Biochemist: The target is the probable neutral protease 2 homolog ARB_00849 from Arthroderma benhamiae: TNIDTSSCTQGQLDALEGALYNSAALAQAAAEAAPSNLNTVAEFFKSTSSSTVNTIVSRLQSVASESSYVDYGSTTYYCTDSMNGCSPGVLAYTLPDQNLIFNCPIYYSDLPALAQSCYEQDQATTTLHEMTHNSAVVSPFCDDLGYGYEDATSLSAAQAIQNADSYALFANGKLILHLHEKSGF

The starting design is an 88-residue minibinder: MKGLSEEEYESIREKISFFLSAFHLGAPKDEVKAKRLVMEMLEIIRDGGDPEEFEEKAREAREIVKDLPEDVRENLEEVLDFLEELAR

A model of the two together, with the target as the first chain:
């Protein structure tokens, strides 16, 4: 991801770099977990076919690759709202054909770096979500068809595979669930 | 209904998504639901599905968009008009 540092305070830059690191880790962990956690794949994506699993894995690996390094890939990420896309309640937005992502003020003021509970919003999963809207990262690029656990898990297979938040929730819930299972032994 | 190839479907889906241009976390629930209905209508067209199911979803979407802000409503109504024409 290429950061437009001129759009950033130092605090915003630090937060965004941390979110990119955490987004890459979450996406990679989810890609590795998907083939051996088909009940969770079915829960979020309504199919356990090899085509579905391969698509999810490929997309999460692409997000992980794009997010892993600064000065790399096709995304240009702005710390602030250069294109007037923010409105009340909007955390971030993407211009899919231009591969541009913009954070809104509440991304910094309202979100932790990483949520402590499954399926809650954080900076890492918000950034992961926006990466799925970029046509150079995910093809076909995802839409916003449902936000949050209940809406995302109510989608059909065709809807879920194209829903940005389904990938973010799968990655966040899977990582936290995995850590919880290990600590329970 | 006629059906669409996967390539035709994906092209139309991307154009609709770009036209609606709201890839935002935190959009109002009714706006998200209307977009979901729009995508379901396109899927029915792709699959050569039931015209009554298509019309029911169109009716539901038009009721939802009445309560949305004017600019969002007008864009969604334009997409609904396009899908109804495509379905004919």
């Amino acid at each position: 991801t290429n950061i437009d540092t001129s759009s950033c305070t130092q605090g915003q830059l630090d937060a965004l770099e941390g979110a990119l690191y955490n987004s890459a880790a979450l996406a990679q962990a989810a890609a590795e977990a998907a083939p051996s956690n088909l009940n969770t794949v079915a829960e979020f994506f309504k199919s356990t076919s090899s085509s579905t699993v391969n698509t999810i894995v490929s997309r999460l690996q692409s997000v992980a690759s794009e997010s892993s390094y600064v000065d790399y890939g096709s995304t240009t990420y702005y710390c602030t709202d250069s294109m007037n896309g923010c409105s009340p309640g909007v955390l971030a937005y993407t211009l899919p054909d231009q591969n541009l992502i913009f954070n809104c003020p509440i991304y910094y003021s309202d979100l932790p770096a990483l949520a402590q509970s499954c399926y809650e919003q954080d900076q890492a999963t918000t950034t992961l979500h926006e990466m799925t809207h970029n046509s150079a990262v995910v093809s076909p690029f995802c839409d916003d068809l449902g936000y949050g656990y209940e809406d995302a898990t109510s989608l059909s297979a065709a809807q879920a595979i194209q829903n940005a938040d389904s990938y973010a929730l799968f990655a966040n819930g899977k990582l936290i669930l995995h850590l919880h299972e290990k600590s329970g032994f | 209904m006629k059906g669409l190839s996967e390539e035709e479907y994906e092209s139309i889906r991307e154009k609709i998504s770009f036209f609606l241009s709201a890839f935002h976390l935190g959009a109002p629930k009714d706006e998200v639901k209307a977009k979901r209905l729009v995508m379901e209508m396109l899927e029915i067209i792709r699959d050569g599905g039931d015209p009554e199911e298509f019309e029911e979803k169109a009716r539901e979407a038009r009721e939802i968009v009445k309560d949305l802000p004017e600019d969002v409503r007008e864009n969604l109504e334009e997409v609904l008009d396009f899908l109804e024409e495509l379905a004919r």

How does it sit?

Structural biologist: The model cannot place it reliably. Every structure and outcome here is computed, and none is measured.

Biochemist: What does the binder swap R13V do?

Structural biologist: Arg13, in helix 1, has no dependable contacts to lose. Valine is predicted to strengthen binding, and this design becomes the template for further swaps. Val13 rests against target Pro140 and Gln162, perhaps offering a compact nonpolar fit.

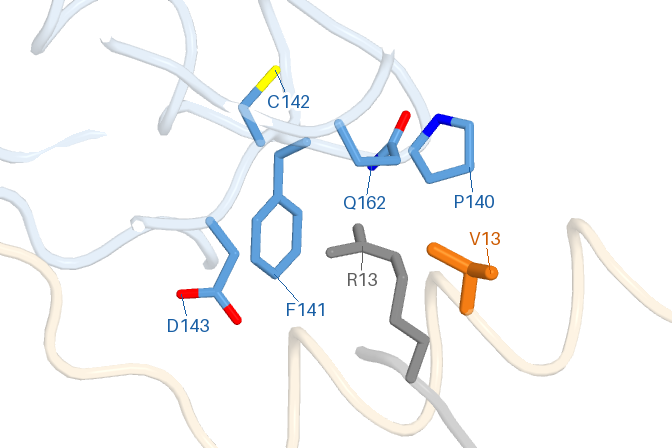
R13V near target Pro140 and Gln162, with the old side chain gray, the new one orange and target residues blue. In every panel, a dashed line is a polar contact in that particular model; the description keeps to bonds found in a majority of the models.

Biochemist: And V13R/E14F/F18G/F23Y?

Structural biologist: Val13 and Glu14 touch target Pro140, Phe18 meets target Asp97 and Phe141, and loop residue Phe23 lies against target Pro96, His133, Phe141 and Asp143. The design comes out behind in the prediction. Its placement is uncertain; glycine may loosen helix 1, but no swap is isolated.

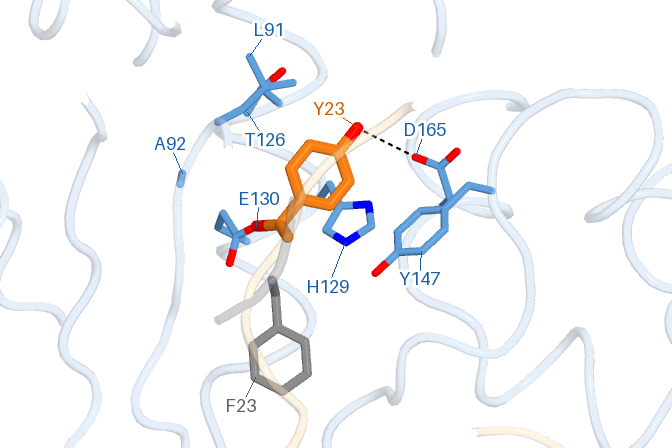
F23Y near target Leu91, His129 and Tyr147, with the old binder overlaid on the new pose.

Biochemist: What about H24K/L25K/V32R/K35L?

Structural biologist: In the loop, His24 touches target Val90 and Tyr93, and Leu25 target Leu91, Thr126, His129 and Tyr147. In helix 2, Val32 meets target Leu145 and Tyr147, while Lys35 salt-bridges target Asp143. Together the swaps are predicted to weaken binding. No clear pose emerges, possibly because a nonpolar contact becomes charged and a charge pair disappears.

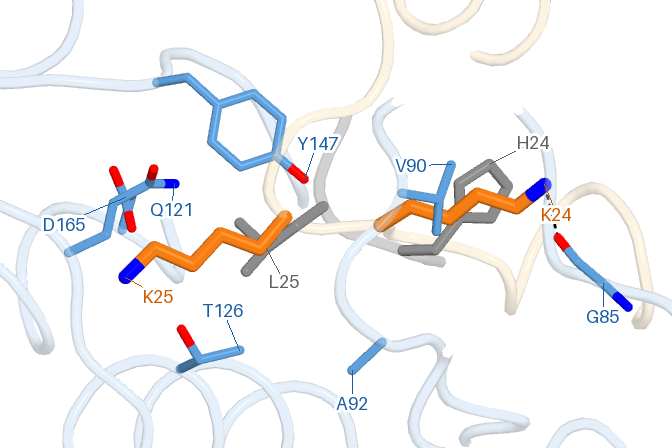
L25K/H24K near target Val90, Thr126 and Asp165.

Biochemist: S17E?

Structural biologist: Ser17, in helix 1, touches target Phe141. Glutamate is predicted to be deleterious. The pose is unresolved, though repulsion from nearby target Asp143 is plausible.

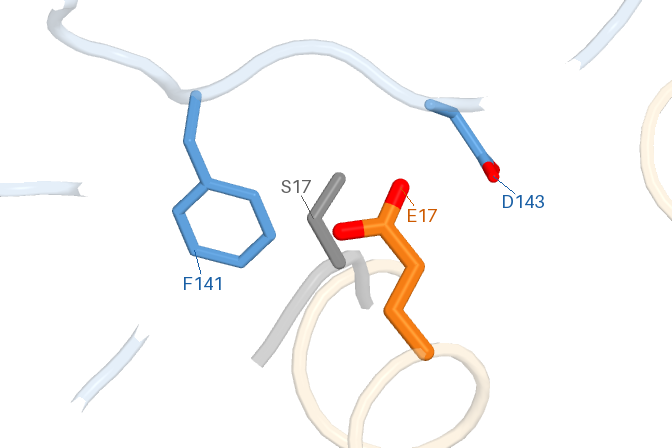
S17E beside target Phe141 and Asp143.

Biochemist: How does E10K/S21F/L25K/G26D fare?

Structural biologist: Glu10 and Ser21 graze target Pro140 and Pro96, respectively. The backbones of Leu25 and Gly26 hydrogen-bond to target Ala92 and Tyr147. This design is less likely to bind, by the model, and lacks a reliable pose to explain why.

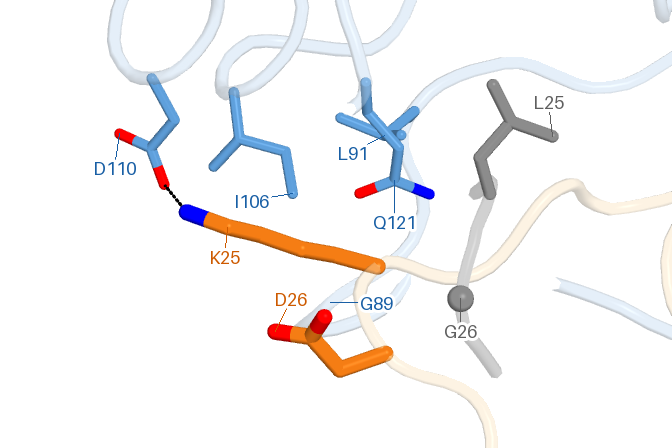
L25K/G26D near target Leu91 and Gln121, with the old binder overlaid on the new pose.

Biochemist: F23H?

Structural biologist: Besides its ring contacts, Phe23 bonds backbone to backbone with target Thr94. Histidine is predicted to be neutral, and the template stays. Another flat ring may serve, although the placement becomes uncertain.

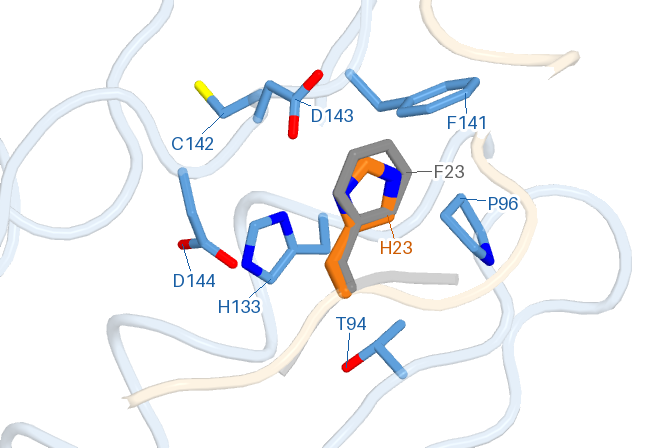
F23H among target Pro96, His133 and Phe141.

Biochemist: And L25K alone?

Structural biologist: Leu25 nestles by target Leu91 and His129. The design comes out about level in the prediction, without trustworthy contacts to interpret. Leucine stays.

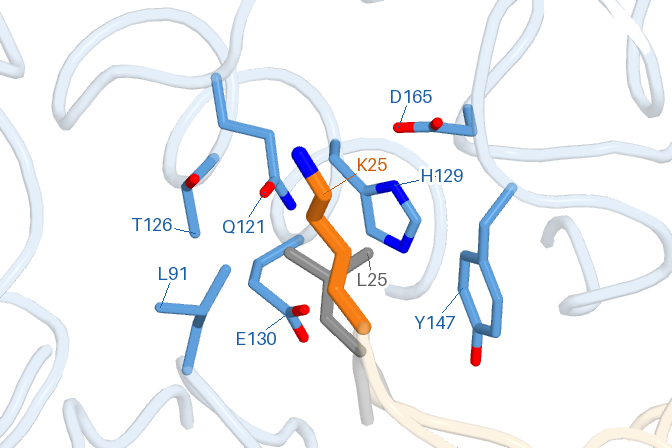
L25K near target Thr126, His129 and Asp165.

Biochemist: S17I/G26V/K35Y?

Structural biologist: The old residues contact target Phe141, Tyr147 and Asp143, respectively. The combination is predicted to weaken binding. With no settled pose, a crowded loop or the lost salt bridge are only guesses.

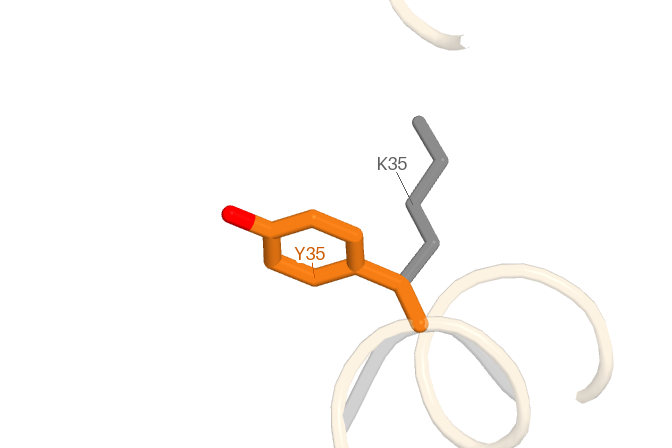
K35Y, with the old binder overlaid on the new pose and no target residue close enough to draw.

Biochemist: What happens with R36D?

Structural biologist: Arg36, in helix 2, hydrogen-bonds to the target's Leu145 backbone, touches its Leu155 and salt-bridges its Asp151. Aspartate comes out behind in the prediction. The binder has no firm placement; a short, negative side chain probably cannot replace those interactions.

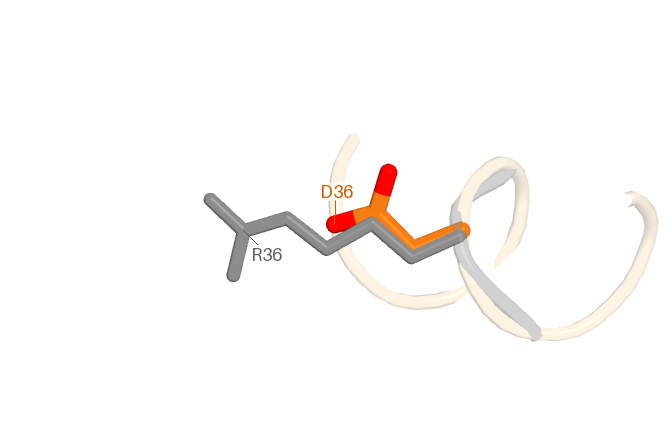
R36D, with the old binder overlaid on the new pose and no target residue within drawing range.

Biochemist: A22M?

Structural biologist: Loop residue Ala22 only brushes target Thr94. Methionine is predicted to be beneficial and joins the template. It reaches target Tyr93 and Leu95, suggesting that its length adds useful nonpolar contact.

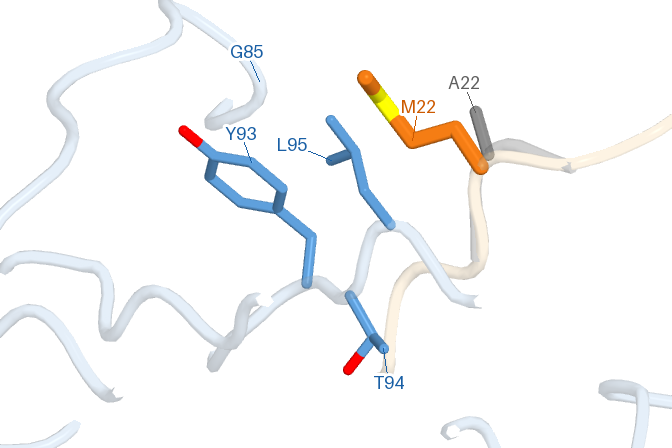
A22M beside target Tyr93 and Leu95.

Biochemist: G26E?

Structural biologist: Gly26 hydrogen-bonds through its backbone to target Tyr147. Glutamate is predicted to weaken binding greatly. No dependable pose remains; the loop may tolerate an acidic side chain poorly here.

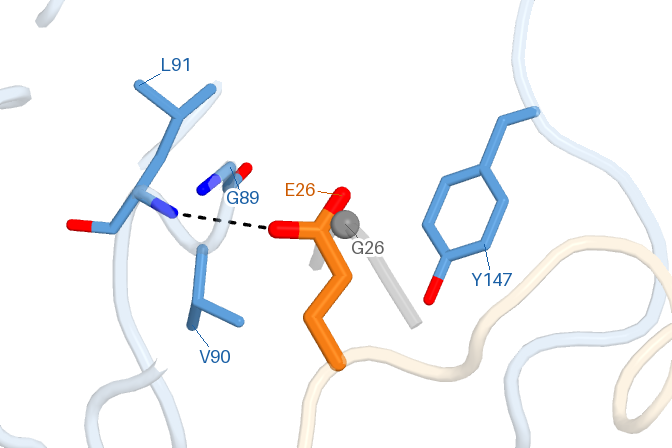
G26E near target Val90 and Tyr147, with the old binder overlaid on the new pose.

Biochemist: What does L25K do with binder Met22 present?

Structural biologist: Leu25 now pairs its backbone with target Leu91 and Ala92. Lysine probably comes out behind in the prediction, so it is not kept. It retains that pairing, hydrogen-bonds to target Thr126 and Glu130, and salt-bridges target Asp165, while binder Phe18 loses target Phe141. These contacts do not readily explain the result.

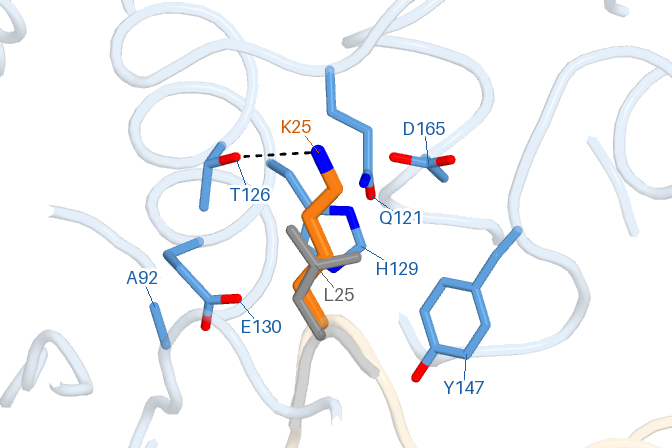
L25K among target Thr126, Glu130 and Asp165.

Biochemist: F18G/L25P/V32I/M39L?

Structural biologist: Phe18 touches target Asp97 and Phe141, Leu25 makes that backbone pairing, and Val32 and Met39 meet target Leu145. The set is predicted to be deleterious. The pose shifts: Ile32 and Leu39 keep target Leu145, but Gly18 hardly reaches the target and Pro25 lies against target Tyr93, unpaired. Proline's lack of an amide hydrogen may contribute.

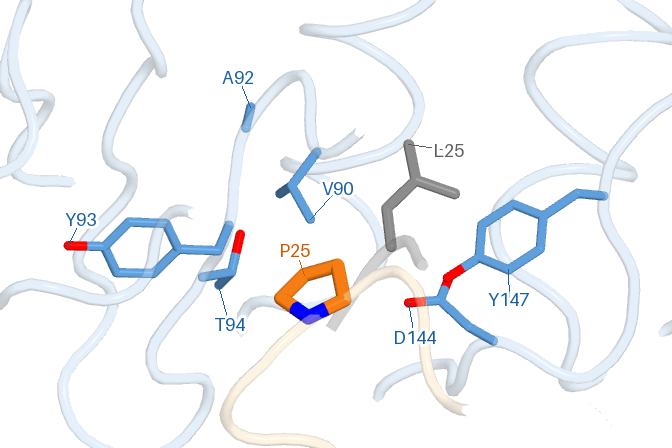
L25P near target Ala92 and Tyr93, with the old binder overlaid on the new pose.

Biochemist: V13R/F18L/H24R/L25K?

Structural biologist: Val13 now grazes target Gln162, Phe18 meets target Asp97 and Phe141, His24 touches target Val90 and Tyr93, and Leu25 sits by target His129. This design is more likely to bind, by the model, and becomes the template. Arg13 skims target Asp143, Leu18 meets target Pro96 and Phe141, Arg24 keeps histidine's contacts, and Lys25 again bridges to target Asp165. Binder Ser17 and Lys29 gain polar links to target Asp143 and Asp151. Since lysine alone brings no gain, the benefit seems to require other swaps.

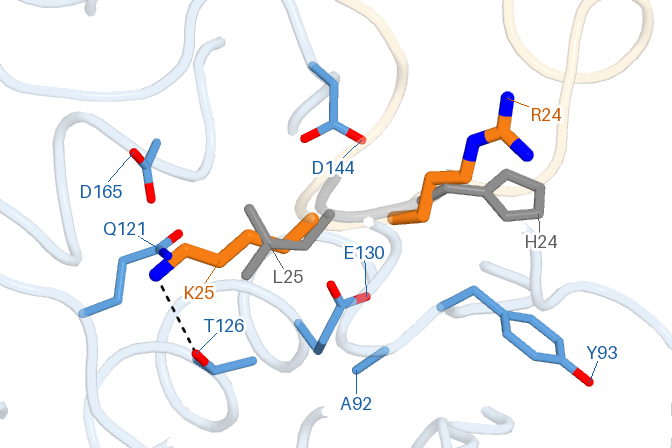
L25K/H24R near target Tyr93, Thr126 and Asp165.

Biochemist: E14M?

Structural biologist: Glu14 lies against target Phe141. The swap is predicted to be neutral and is not kept. Met14 adds target Pro140, but binder Met22 loses target Tyr93, so gains and losses may cancel.

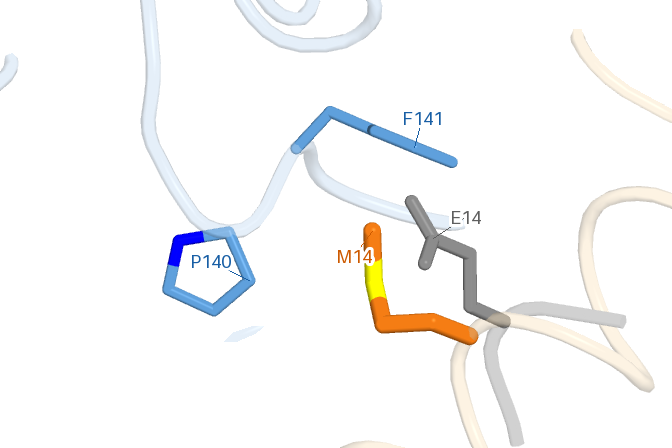
E14M beside target Pro140 and Phe141.

Biochemist: And R13I?

Structural biologist: Arg13 only skims target Pro140, Phe141 and Asp143. Isoleucine comes out far behind in the prediction. It rests on target Pro140, and binder Ser17 loses its bond to target Asp143. That hardly explains so large a drop; given valine's earlier advantage, the preference here probably depends on neighboring residues.

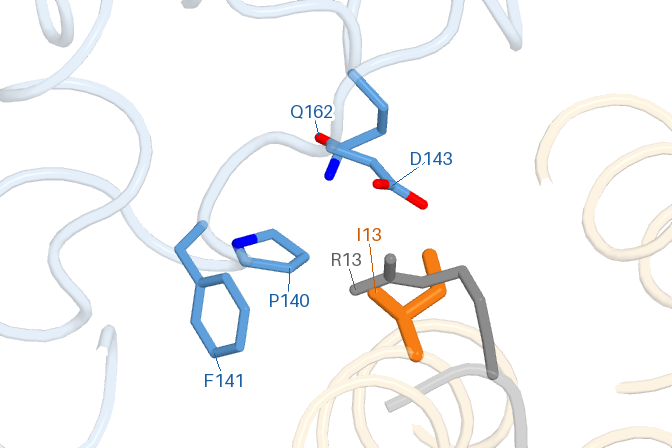
R13I near target Pro140 and Asp143.

Biochemist: What about R24H/G26R/A27L?

Structural biologist: Arg24 touches target Val90 and Tyr93, Gly26 brushes the target around Gly89 and Tyr147, and Ala27 bonds through its backbone to that tyrosine. The trio is predicted to strengthen binding and enters the template. His24 and Leu27 preserve their predecessors' contacts, while Arg26 hydrogen-bonds to target Gln121 and lies against target Tyr147. Binder Arg13 gains a salt bridge to target Asp143, though Met22 leaves target Tyr93 and Leu95. The new polar links may help, but no single swap can be credited.

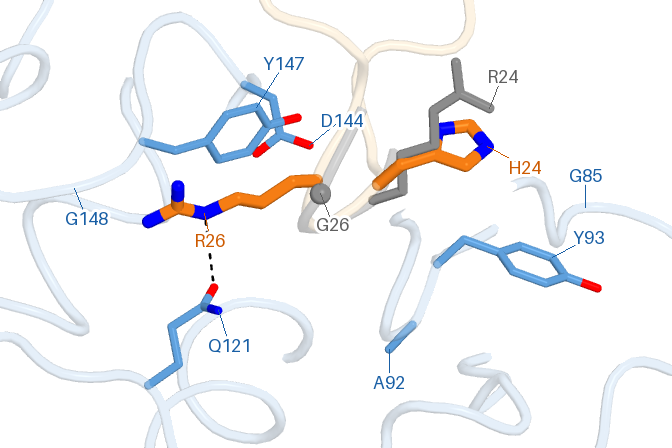
R24H/G26R near target Tyr93, Gln121 and Tyr147.

Biochemist: R36H?

Structural biologist: Arg36 still bonds to the target's Leu145 backbone. With histidine, the design is much less likely to bind, by the model. His36 bonds to target Gln159 instead, while binder Arg13 loses its salt bridge and Phe23 its bond to target Thr94. Arginine's reach may steady the wider interface.

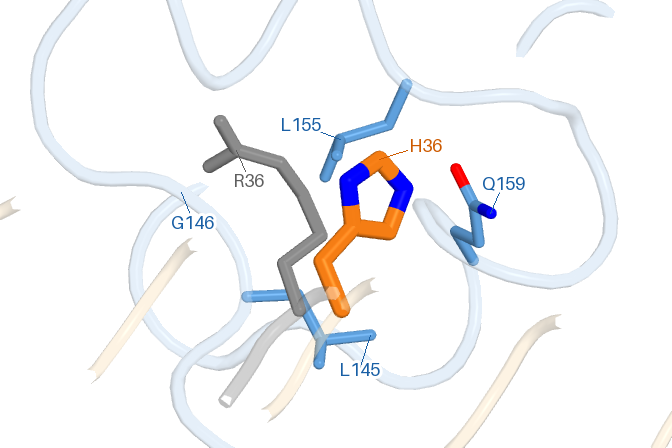
R36H near target Leu145 and Gln159.

Biochemist: Which design is best overall?

Structural biologist: The template carrying F18L/A22M/L25K/G26R/A27L relative to the start. It comes out far ahead of that design in the prediction, with a confidently modelled interface: MKGLSEEEYESIREKISLFLSMFHKRLPKDEVKAKRLVMEMLEIIRDGGDPEEFEEKAREAREIVKDLPEDVRENLEEVLDFLEELAR

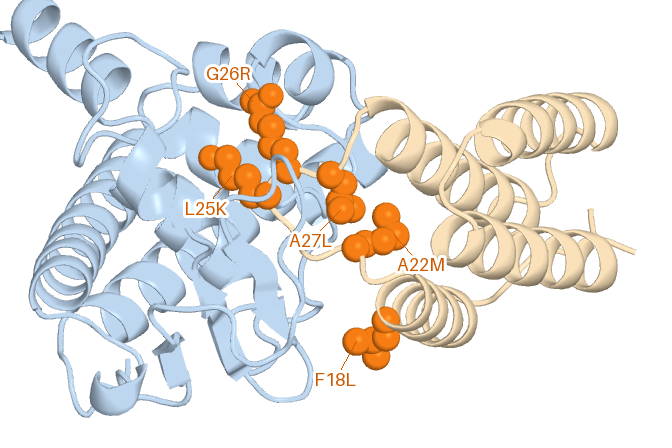
The final complex, with the target pale blue, the binder pale orange and side chains that differ from the start as orange spheres.

Biochemist: So what does this target want from a binder?

Structural biologist: The predictions favor a loop, binder residues 22 to 27, whose backbone bonds to target Leu91, Ala92, Thr94, Asp144 and Tyr147. They favor methionine over alanine at 22, a ring at 23 against target Pro96 and His133, and histidine or arginine at 24. Lys25 reaching target Asp165, Arg26 reaching target Gln121 and Leu27 against target Tyr147 have support only in combinations.

On the flanking helices, the favored design has Arg13 and a small, polar Ser17 facing target Asp143, a hydrophobic residue at 18 against target Phe141, and nonpolar residues at 32 and 39 against target Leu145. Long, positive Arg36 has particularly clear support. The predictions argue against acids at 17 or 26, aspartate or histidine at 36, isoleucine at 13 in this setting and, less certainly, glycine at 18 or proline at 25.